The target is a DUF2849 domain-containing protein from Gammaproteobacteria, possibly just one domain of it: MKKLLVIRNQNNHYLGRHGEWLDGSHVSALFRTEHRDAALNELFETNIRDFDLRGEILECEIDKHGYPVVELINPIAAVPDAMPATERAGGEALADDNTAT

Our starting nanobody, numbered sequentially along the chain, is: QVQLVESGGGSVQAGGSLRLSCVASGDTDSIYAVGWFRQAPGKEREGVAALKRSFGRTYYADSVKGRFTVSLDNAKNTVYLQMNSLKPEDTALYYCAASDLGLSYPLDPEEYKYWGQGTQVTVSA

Structure prediction before any mutation:
Amino acid sequence: MKKLLVIRNQNNHYLGRHGEWLDGSHVSALFRTEHRDAALNELFETNIRDFDLRGEILECEIDKHGYPVVELINPIAAVPDAMPATERAGGEALADDNTAT
Amino acid sequence: QVQLVESGGGSVQAGGSLRLSCVASGDTDSIYAVGWFRQAPGKEREGVAALKRSFGRTYYADSVKGRFTVSLDNAKNTVYLQMNSLKPEDTALYYCAASDLGLSYPLDPEEYKYWGQGTQVTVSA
Repeated sequence: MKKLLVIRNQNNHYLGRHGEWLDGSHVSALFRTEHRDAALNELFETNIRDFDLRGEILECEIDKHGYPVVELINPIAAVPDAMPATERAGGEALADDNTAT
Repeated sequence: QVQLVESGGGSVQAGGSLRLSCVASGDTDSIYAVGWFRQAPGKEREGVAALKRSFGRTYYADSVKGRFTVSLDNAKNTVYLQMNSLKPEDTALYYCAASDLGLSYPLDPEEYKYWGQGTQVTVSA
């Protein structure tokens, strides 16, 4: 039985393939791999850029479309265009969090 | 589903330069890595260069290090391969490939799911 590996941080958000943290509502945007060494490499590279990271590698079932089955534990509220940017993730980066992709 | 279209191939004399382009379309948000591969007549397809999107890390075959550069324009969903100091042994059909999964060996063609049609590069002495 094939499984996918994803990476989850201490805030119950999942690593995206562009290095961002996501709530898992868009499973196609998540970093995912069948290989533990690739997952360990990605976790290590992410930890270099995010030194407070407490991450773990999780095995997930695969849905019928080939995407990981993950829990939506800590949703990120969608920000309408009336709010210019989220204030999260440190400093001026608040303006460009989650808006690229 | 992701579609990849290569362009920029052609003929050039040894020592010359070419830039290949690979335009991605479809579910491009799912792409984790893009690679360039080549196949000369009578030879197996081999990895040339690859790029992971998460941190921009690049990988090169020893035979092309210092001569080829892979890069990505996220706004255009386009990956480039700049080929300098071309040699006759670089003559091959060049392919763009993409993976939606994390890779153990970024230059291994078996790890890539999506493939373009190829663009011919010919380097004459």

Every structure and effect I describe comes from a computer prediction, and none is measured.

We begin with R53L/S104L. In CDR2, R53 lies against target H18 and hydrogen-bonds to it. In CDR3, S104 touches target H35 and hydrogen-bonds to D37. So, this variant versus the start: it is predicted to bind far tighter, and becomes the incumbent, the design we build on. L53 still touches H18, while L104 rests on target D37, A38 and N41. The nanobody shifts, and its K52 loses two salt bridges as R57 gains one. Better packing on the target helix may help, but I can't separate the changes.

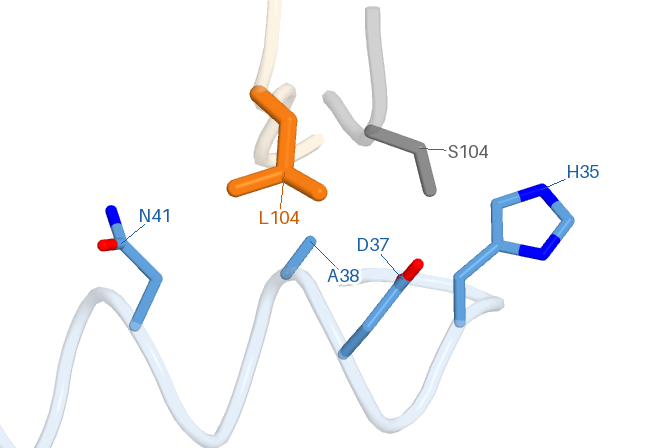
S104L, with the old side chain gray, the new one orange, and target H35, D37, A38 and N41 blue. Each close-up shows one of several predicted models, with close polar atoms joined by dashes; the text follows the consensus of the predictions, so the two can differ.

Next comes S30R/I31L/F55I/D100E. S30 only grazes the target, I31 makes a backbone hydrogen bond with target R17, F55 lies on G19, T46 and R49, and D100 pairs with R32. My guess, from the prediction, is that these changes weaken binding greatly. The variant cannot be placed reliably on the target, so there are no contacts to tell us why.

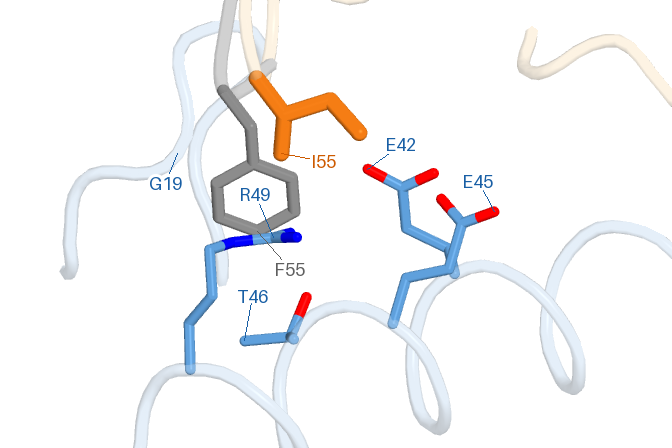
F55I, with target G19, T46 and R49.

Now take Y32M/F55Q/R57D/G102M. Y32 touches target F31 and E42, F55 covers its patch around T46, R57 pairs with E42 and E45, and the G102 backbone bonds to R32 and T33. In this binder, the combination sharply reduces predicted binding. Again, no trustworthy arrangement emerges. An aspartate facing two glutamates could be repelled, and replacing glycine could crowd the backbone pairing, but those are only suspicions.

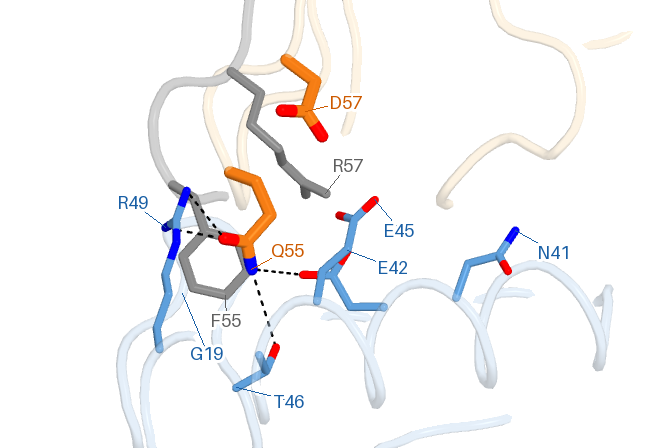
F55Q/R57D, with target E42, E45, T46 and R49.

L103M changes a CDR3 leucine that just brushes target A38. With L103M, the predicted affinity rises, and we have a new incumbent. Methionine makes the same glancing contact, so the contacts don't explain the gain.

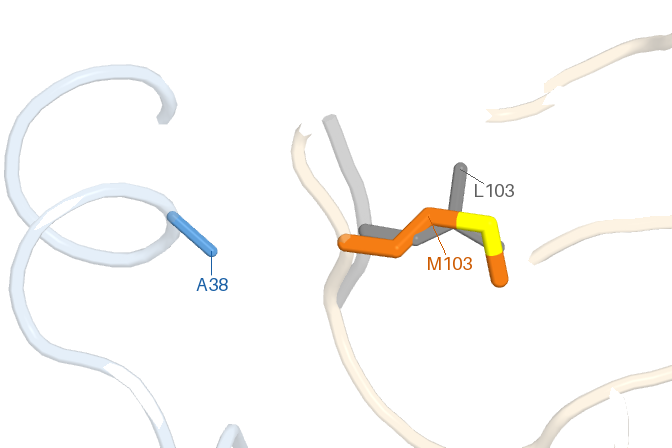
L103M beside target A38.

What about L101Q? This leucine leans on target R32 and E34. So, the L101Q variant versus the incumbent: they are predicted to bind about the same, and leucine stays. Glutamine touches target T33 and E34 and hydrogen-bonds to the latter's side chain and backbone. Those bonds may merely repay the lost packing and the cost of shedding water.

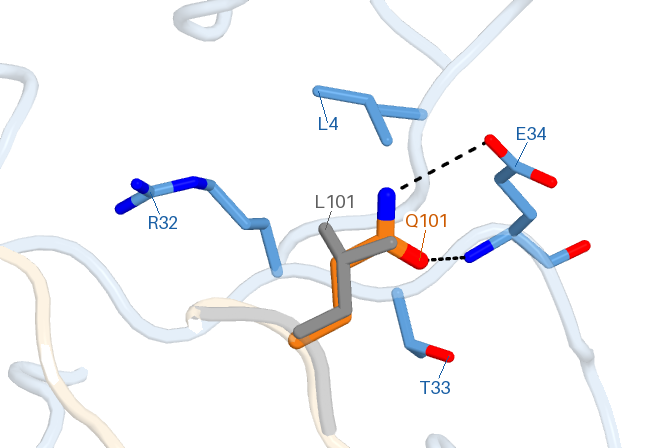
L101Q, with target R32, T33 and E34.

Y32L/L53Y/S54I/D100N involves all three loops. Y32 touches target F31, L53 and S54 touch H18, both Y32 and S54 hydrogen-bond to E42, and D100 forms a salt bridge with R32. My guess, going by the computation, is that this set strengthens binding, and it becomes the incumbent.

L32 now sits against target R17 and F31, and Y53 against R17 and H18. I54 nestles among L15, R17, G19, F31 and E42, pairing its backbone with that of R17, while N100 makes a backbone hydrogen bond with R32. The binder's T28 and S30 gain backbone bonds too, though D27 loses a hydrogen bond and D29 a salt bridge. Enclosing target R17 more snugly may outweigh the lost polar links, but no single change can claim the credit.

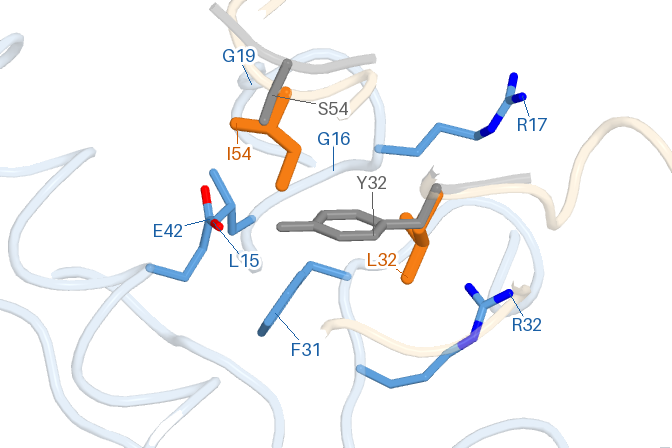
Y32L/S54I, with target L15, R17, G19, F31 and E42.

Consider L32Y/F55K, replacing the leucine on target R17 and F31 and the ring on G19, T46 and R49. In this binder, the pair is predicted to reduce binding greatly. Y32 regains its bond to target E42 but leaves R17, and K55 keeps only R49. Thinner packing at both sites is a plausible cause, and lysine also brings positive charge toward an arginine.

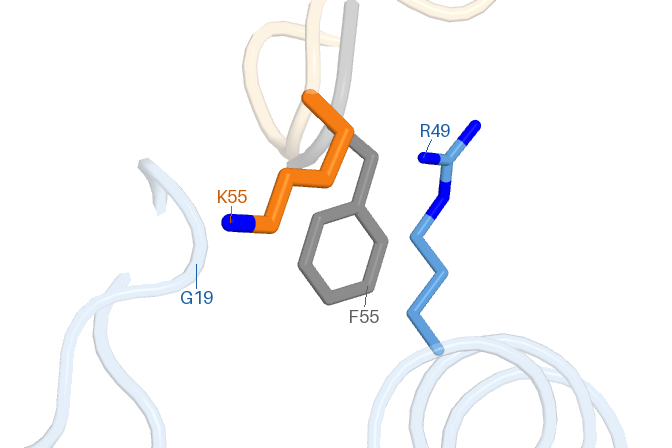
F55K near target G19 and R49, with the old binder overlaid on the new pose.

In I54S/F55Y, we change that same ring and the isoleucine tucked between target L15, F31 and their neighbours. With these changes, computed affinity stays about where it was, and the incumbent stands. S54 keeps the backbone pairing with target R17, touches H18 and bonds to E42. Y55 preserves the ring's contacts and adds a hydrogen bond to T46. Polar contacts may be making up for lost packing.

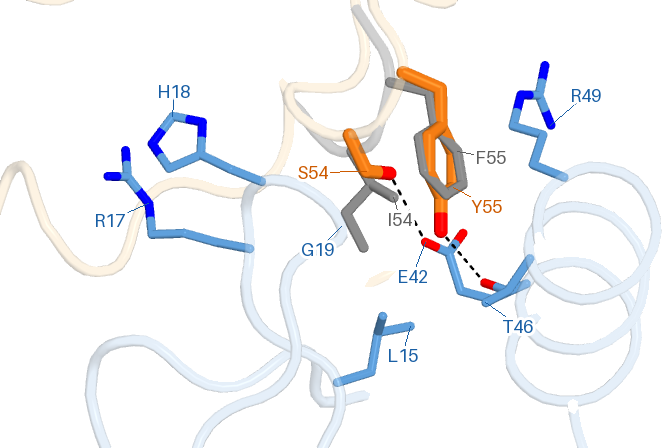
I54S/F55Y, with target R17, H18, E42 and T46.

Then we have I31D/I54W/F55Y/R57K. I31 and I54 make backbone bonds with target R17, F55 occupies its usual patch, and R57 pairs with E42 while touching E45. So, this variant versus the incumbent: it is expected to bind far more weakly. No dependable pose is found. Tryptophan might be too bulky for the isoleucine's niche, though that is speculation.

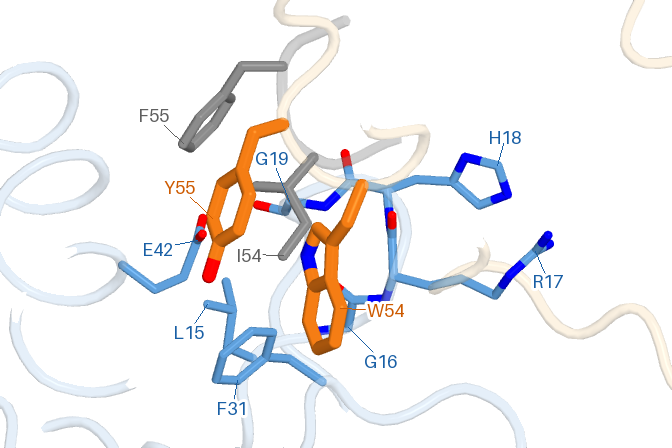
I54W/F55Y laid onto the earlier design's pose, with target L15, R17, F31 and E42.

Here is F55Y alone, adding a hydroxyl to the ring on target G19, T46 and R49. My guess from the modelling is that it leaves binding essentially unchanged, so phenylalanine stays. Tyrosine covers the same residues, suggesting that the ring is what matters. It also suggests that I54S cost little when it accompanied this change.

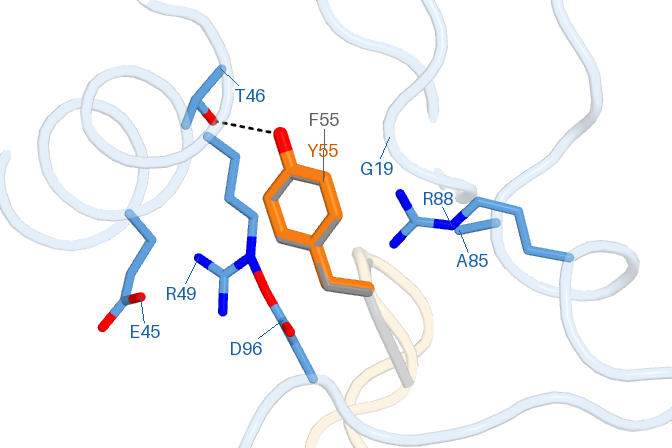
F55Y near target G19, T46 and R49, with the old binder superposed on the new pose.

On to D29R/Y53S/N100E/L101Q. D29 and N100 make backbone bonds with target R17 and R32 respectively, Y53 covers R17 and H18, and L101 meets R32 and E34. In this binder, the set cuts predicted binding steeply. Those backbone bonds survive, and Q101 again bonds to target E34, but S53 trades ring packing for a hydrogen bond to the R17 backbone. The binder's T28 and L104 also lose contacts. Since L101Q was neutral earlier, I suspect the other changes.

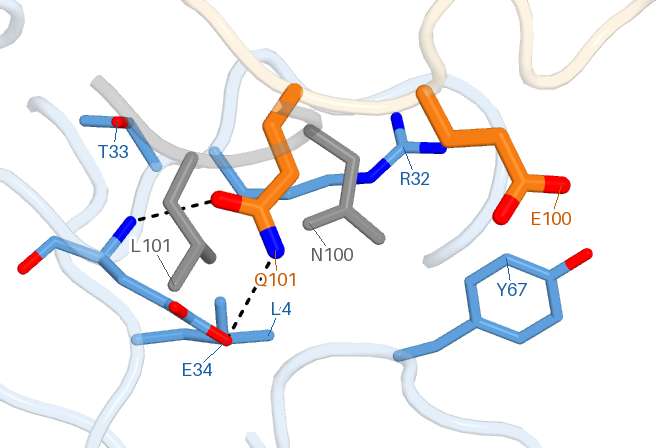
N100E/L101Q, with target R32, T33 and E34.

D29N/L32F/F55K/L101G alters two residues at target R17, the ring over T46, and the leucine on R32 and E34. With these changes, modelled affinity falls a long way. N29 and F32 keep their contacts and also reach target R32. But K55 leaves T46 and R49, despite gaining a backbone bond with H18, and G101 hardly reaches R32. Removing two hydrophobic side chains probably outweighs the additions.

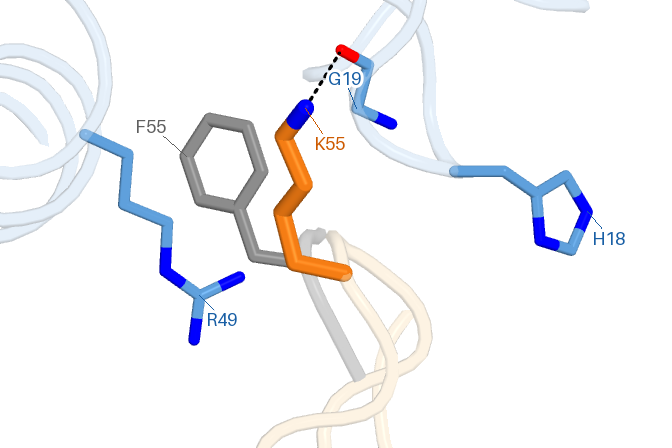
F55K near target H18, G19 and R49, with the old binder placed on the new pose.

Now F55Y/R57L combines the familiar ring swap with replacing the arginine at target E42 and E45. So, this variant versus the incumbent: it is predicted to bind more weakly. Y55 holds its patch, but L57 only skims the target. The pose shifts, and I54 loses packing against target R17 and F31. As F55Y alone is neutral, losing arginine is the likely cost, even though the binder's K52 takes over a salt bridge to E42.

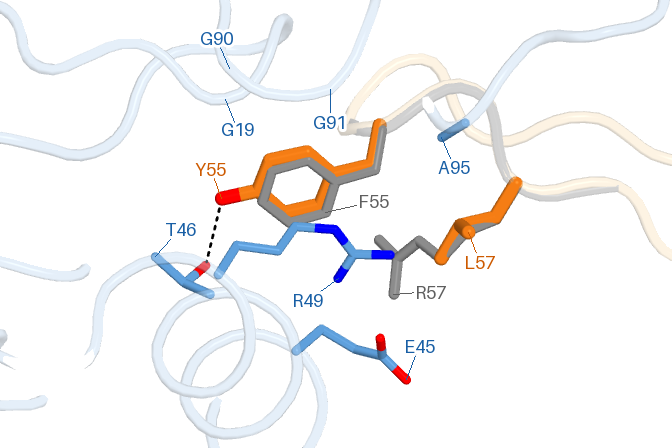
F55Y/R57L near target E45, T46 and R49, with the old binder overlaid on the new pose.

F55G/L101Y removes the ring from target G19, T46 and R49, and puts one where leucine meets R32 and E34. My guess, on the computed evidence, is that this weakens binding. Y101 keeps those contacts and adds target L4, while G55 scarcely touches anything, and the binder's R57 ends up near the like-charged target R49. The vacated patch seems the likelier problem.

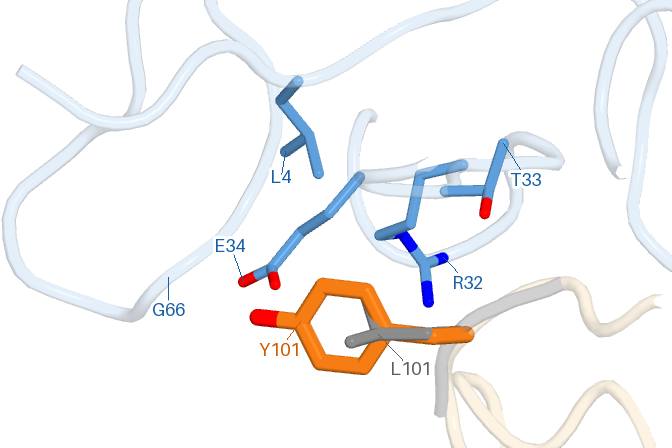
L101Y, with target L4, R32 and E34.

What happens with L32P, at the leucine resting on target R17 and F31? In this binder, L32P greatly reduces expected binding. Proline makes no lasting target contact, and the binder's S30 and N100 lose their backbone bonds with target R32. This single change probably both removes packing and distorts CDR1, since proline restricts the backbone.

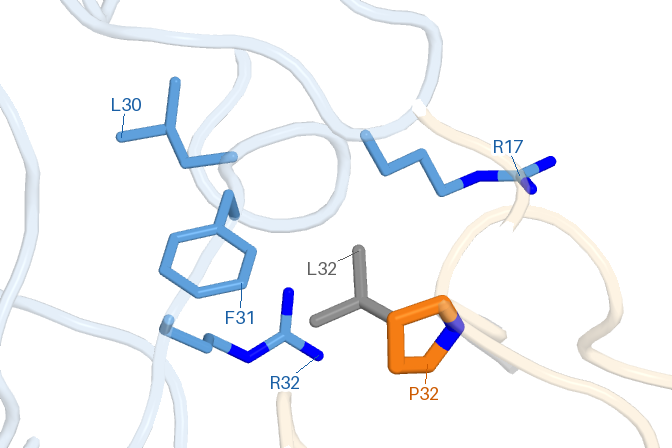
L32P, with target R17, F31 and R32.

Y53S/F55Y changes both CDR2 rings, one on target R17 and H18, the other on G19, T46 and R49. With this pair, predicted affinity falls. Y55 keeps its contacts, whereas S53 offers just a hydrogen bond to the target's R17 backbone. Given the neutral result for F55Y, I infer that this bond cannot replace a larger side chain's packing at position 53.

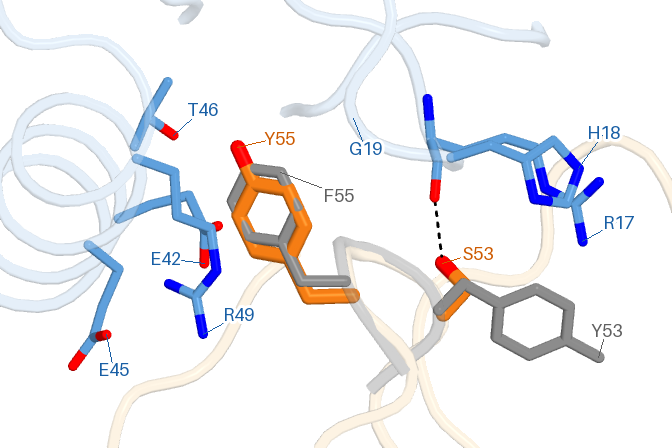
Y53S/F55Y, with target R17, H18, T46 and R49.

Take S30G/F55M. S30 touches target Y67 and makes a backbone bond with R32, while F55 spans G19, T46 and R49. So, this variant versus the incumbent: the prediction is weaker binding. G30 retains the bond but loses target Y67, and M55 misses T46. Either gap in packing could be responsible.

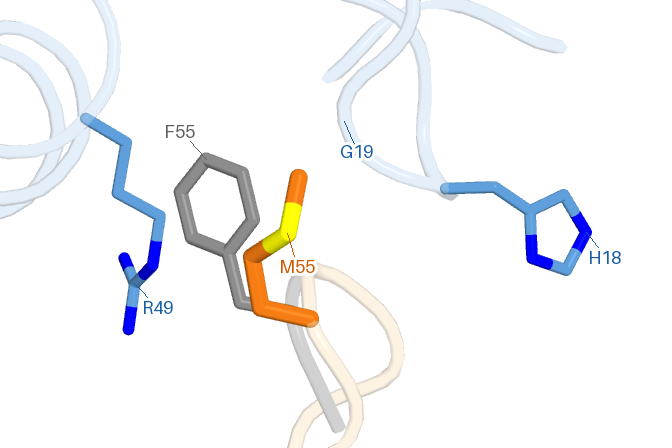
F55M near target H18, G19 and R49, with the old binder superposed on the new pose.

S30T adds a methyl group to that serine beside target R32 and Y67. My guess, following the prediction, is that S30T leaves binding about unchanged, and serine stays. Threonine preserves both contacts, which may be why, and a new bond from the binder's D29 to target S28 brings no evident benefit.

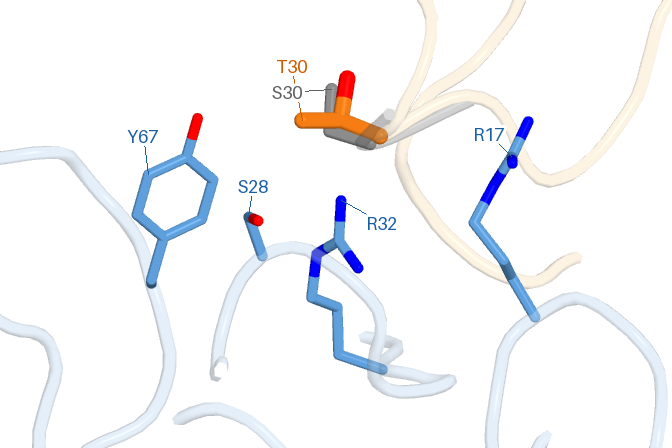
S30T, with target S28, R32 and Y67.

Y53R/R57Q replaces the ring on target R17 and H18 and the arginine at E42 and E45. In this binder, the pair reduces predicted binding severely. R53 still touches H18 but brings its charge close to target R17, which loses backbone bonds with the binder's T28 and I31. Q57 hydrogen-bonds to target E45 but cannot form the E42 salt bridge. Repulsion and that lost pairing probably both contribute, despite new salt bridges elsewhere.

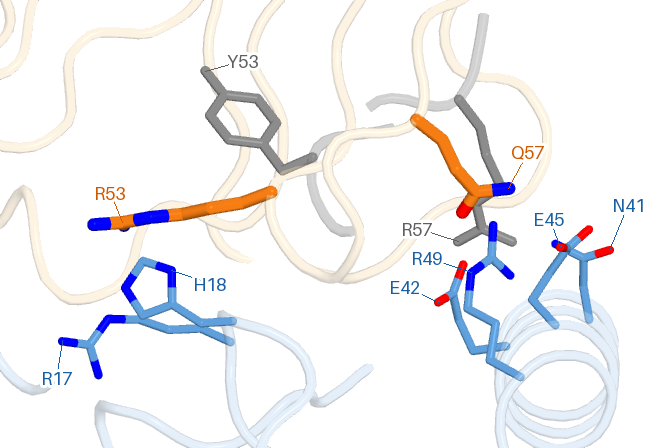
Y53R/R57Q, with target R17, H18, E42 and E45.

The best design overall therefore carries Y32L/R53Y/S54I/D100N/L103M/S104L. Its interface is confidently modelled, and it is predicted to bind far tighter than the start: QVQLVESGGGSVQAGGSLRLSCVASGDTDSILAVGWFRQAPGKEREGVAALKYIFGRTYYADSVKGRFTVSLDNAKNTVYLQMNSLKPEDTALYYCAASNLGMLYPLDPEEYKYWGQGTQVTVSA

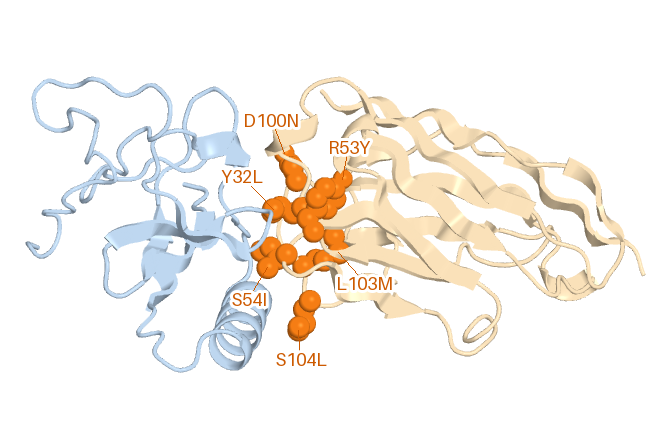
The final complex, with the target pale blue, the binder pale orange, and side chains that differ from the start as orange spheres.

So what does this target want? The predictions favor backbone hydrogen bonds surrounded by packing: binder positions 28, 29, 31 and 54 bond with target R17, and positions 30, 100 and 102 with target R32. Around these they favor leucine at 32, tyrosine at 53, either phenylalanine or tyrosine at 55, and arginine at 57 facing the target's glutamates. Methionine at 103 helps for unclear reasons, and leucine at 104 covers the target helix, though it is never tested alone.

There appears to be latitude for serine or threonine at 30, isoleucine or serine at 54, and leucine or glutamine at 101. The predictions argue against proline at 32 and, from combined changes, against serine or arginine at 53, losing the ring at 55, or removing the positive charge at 57.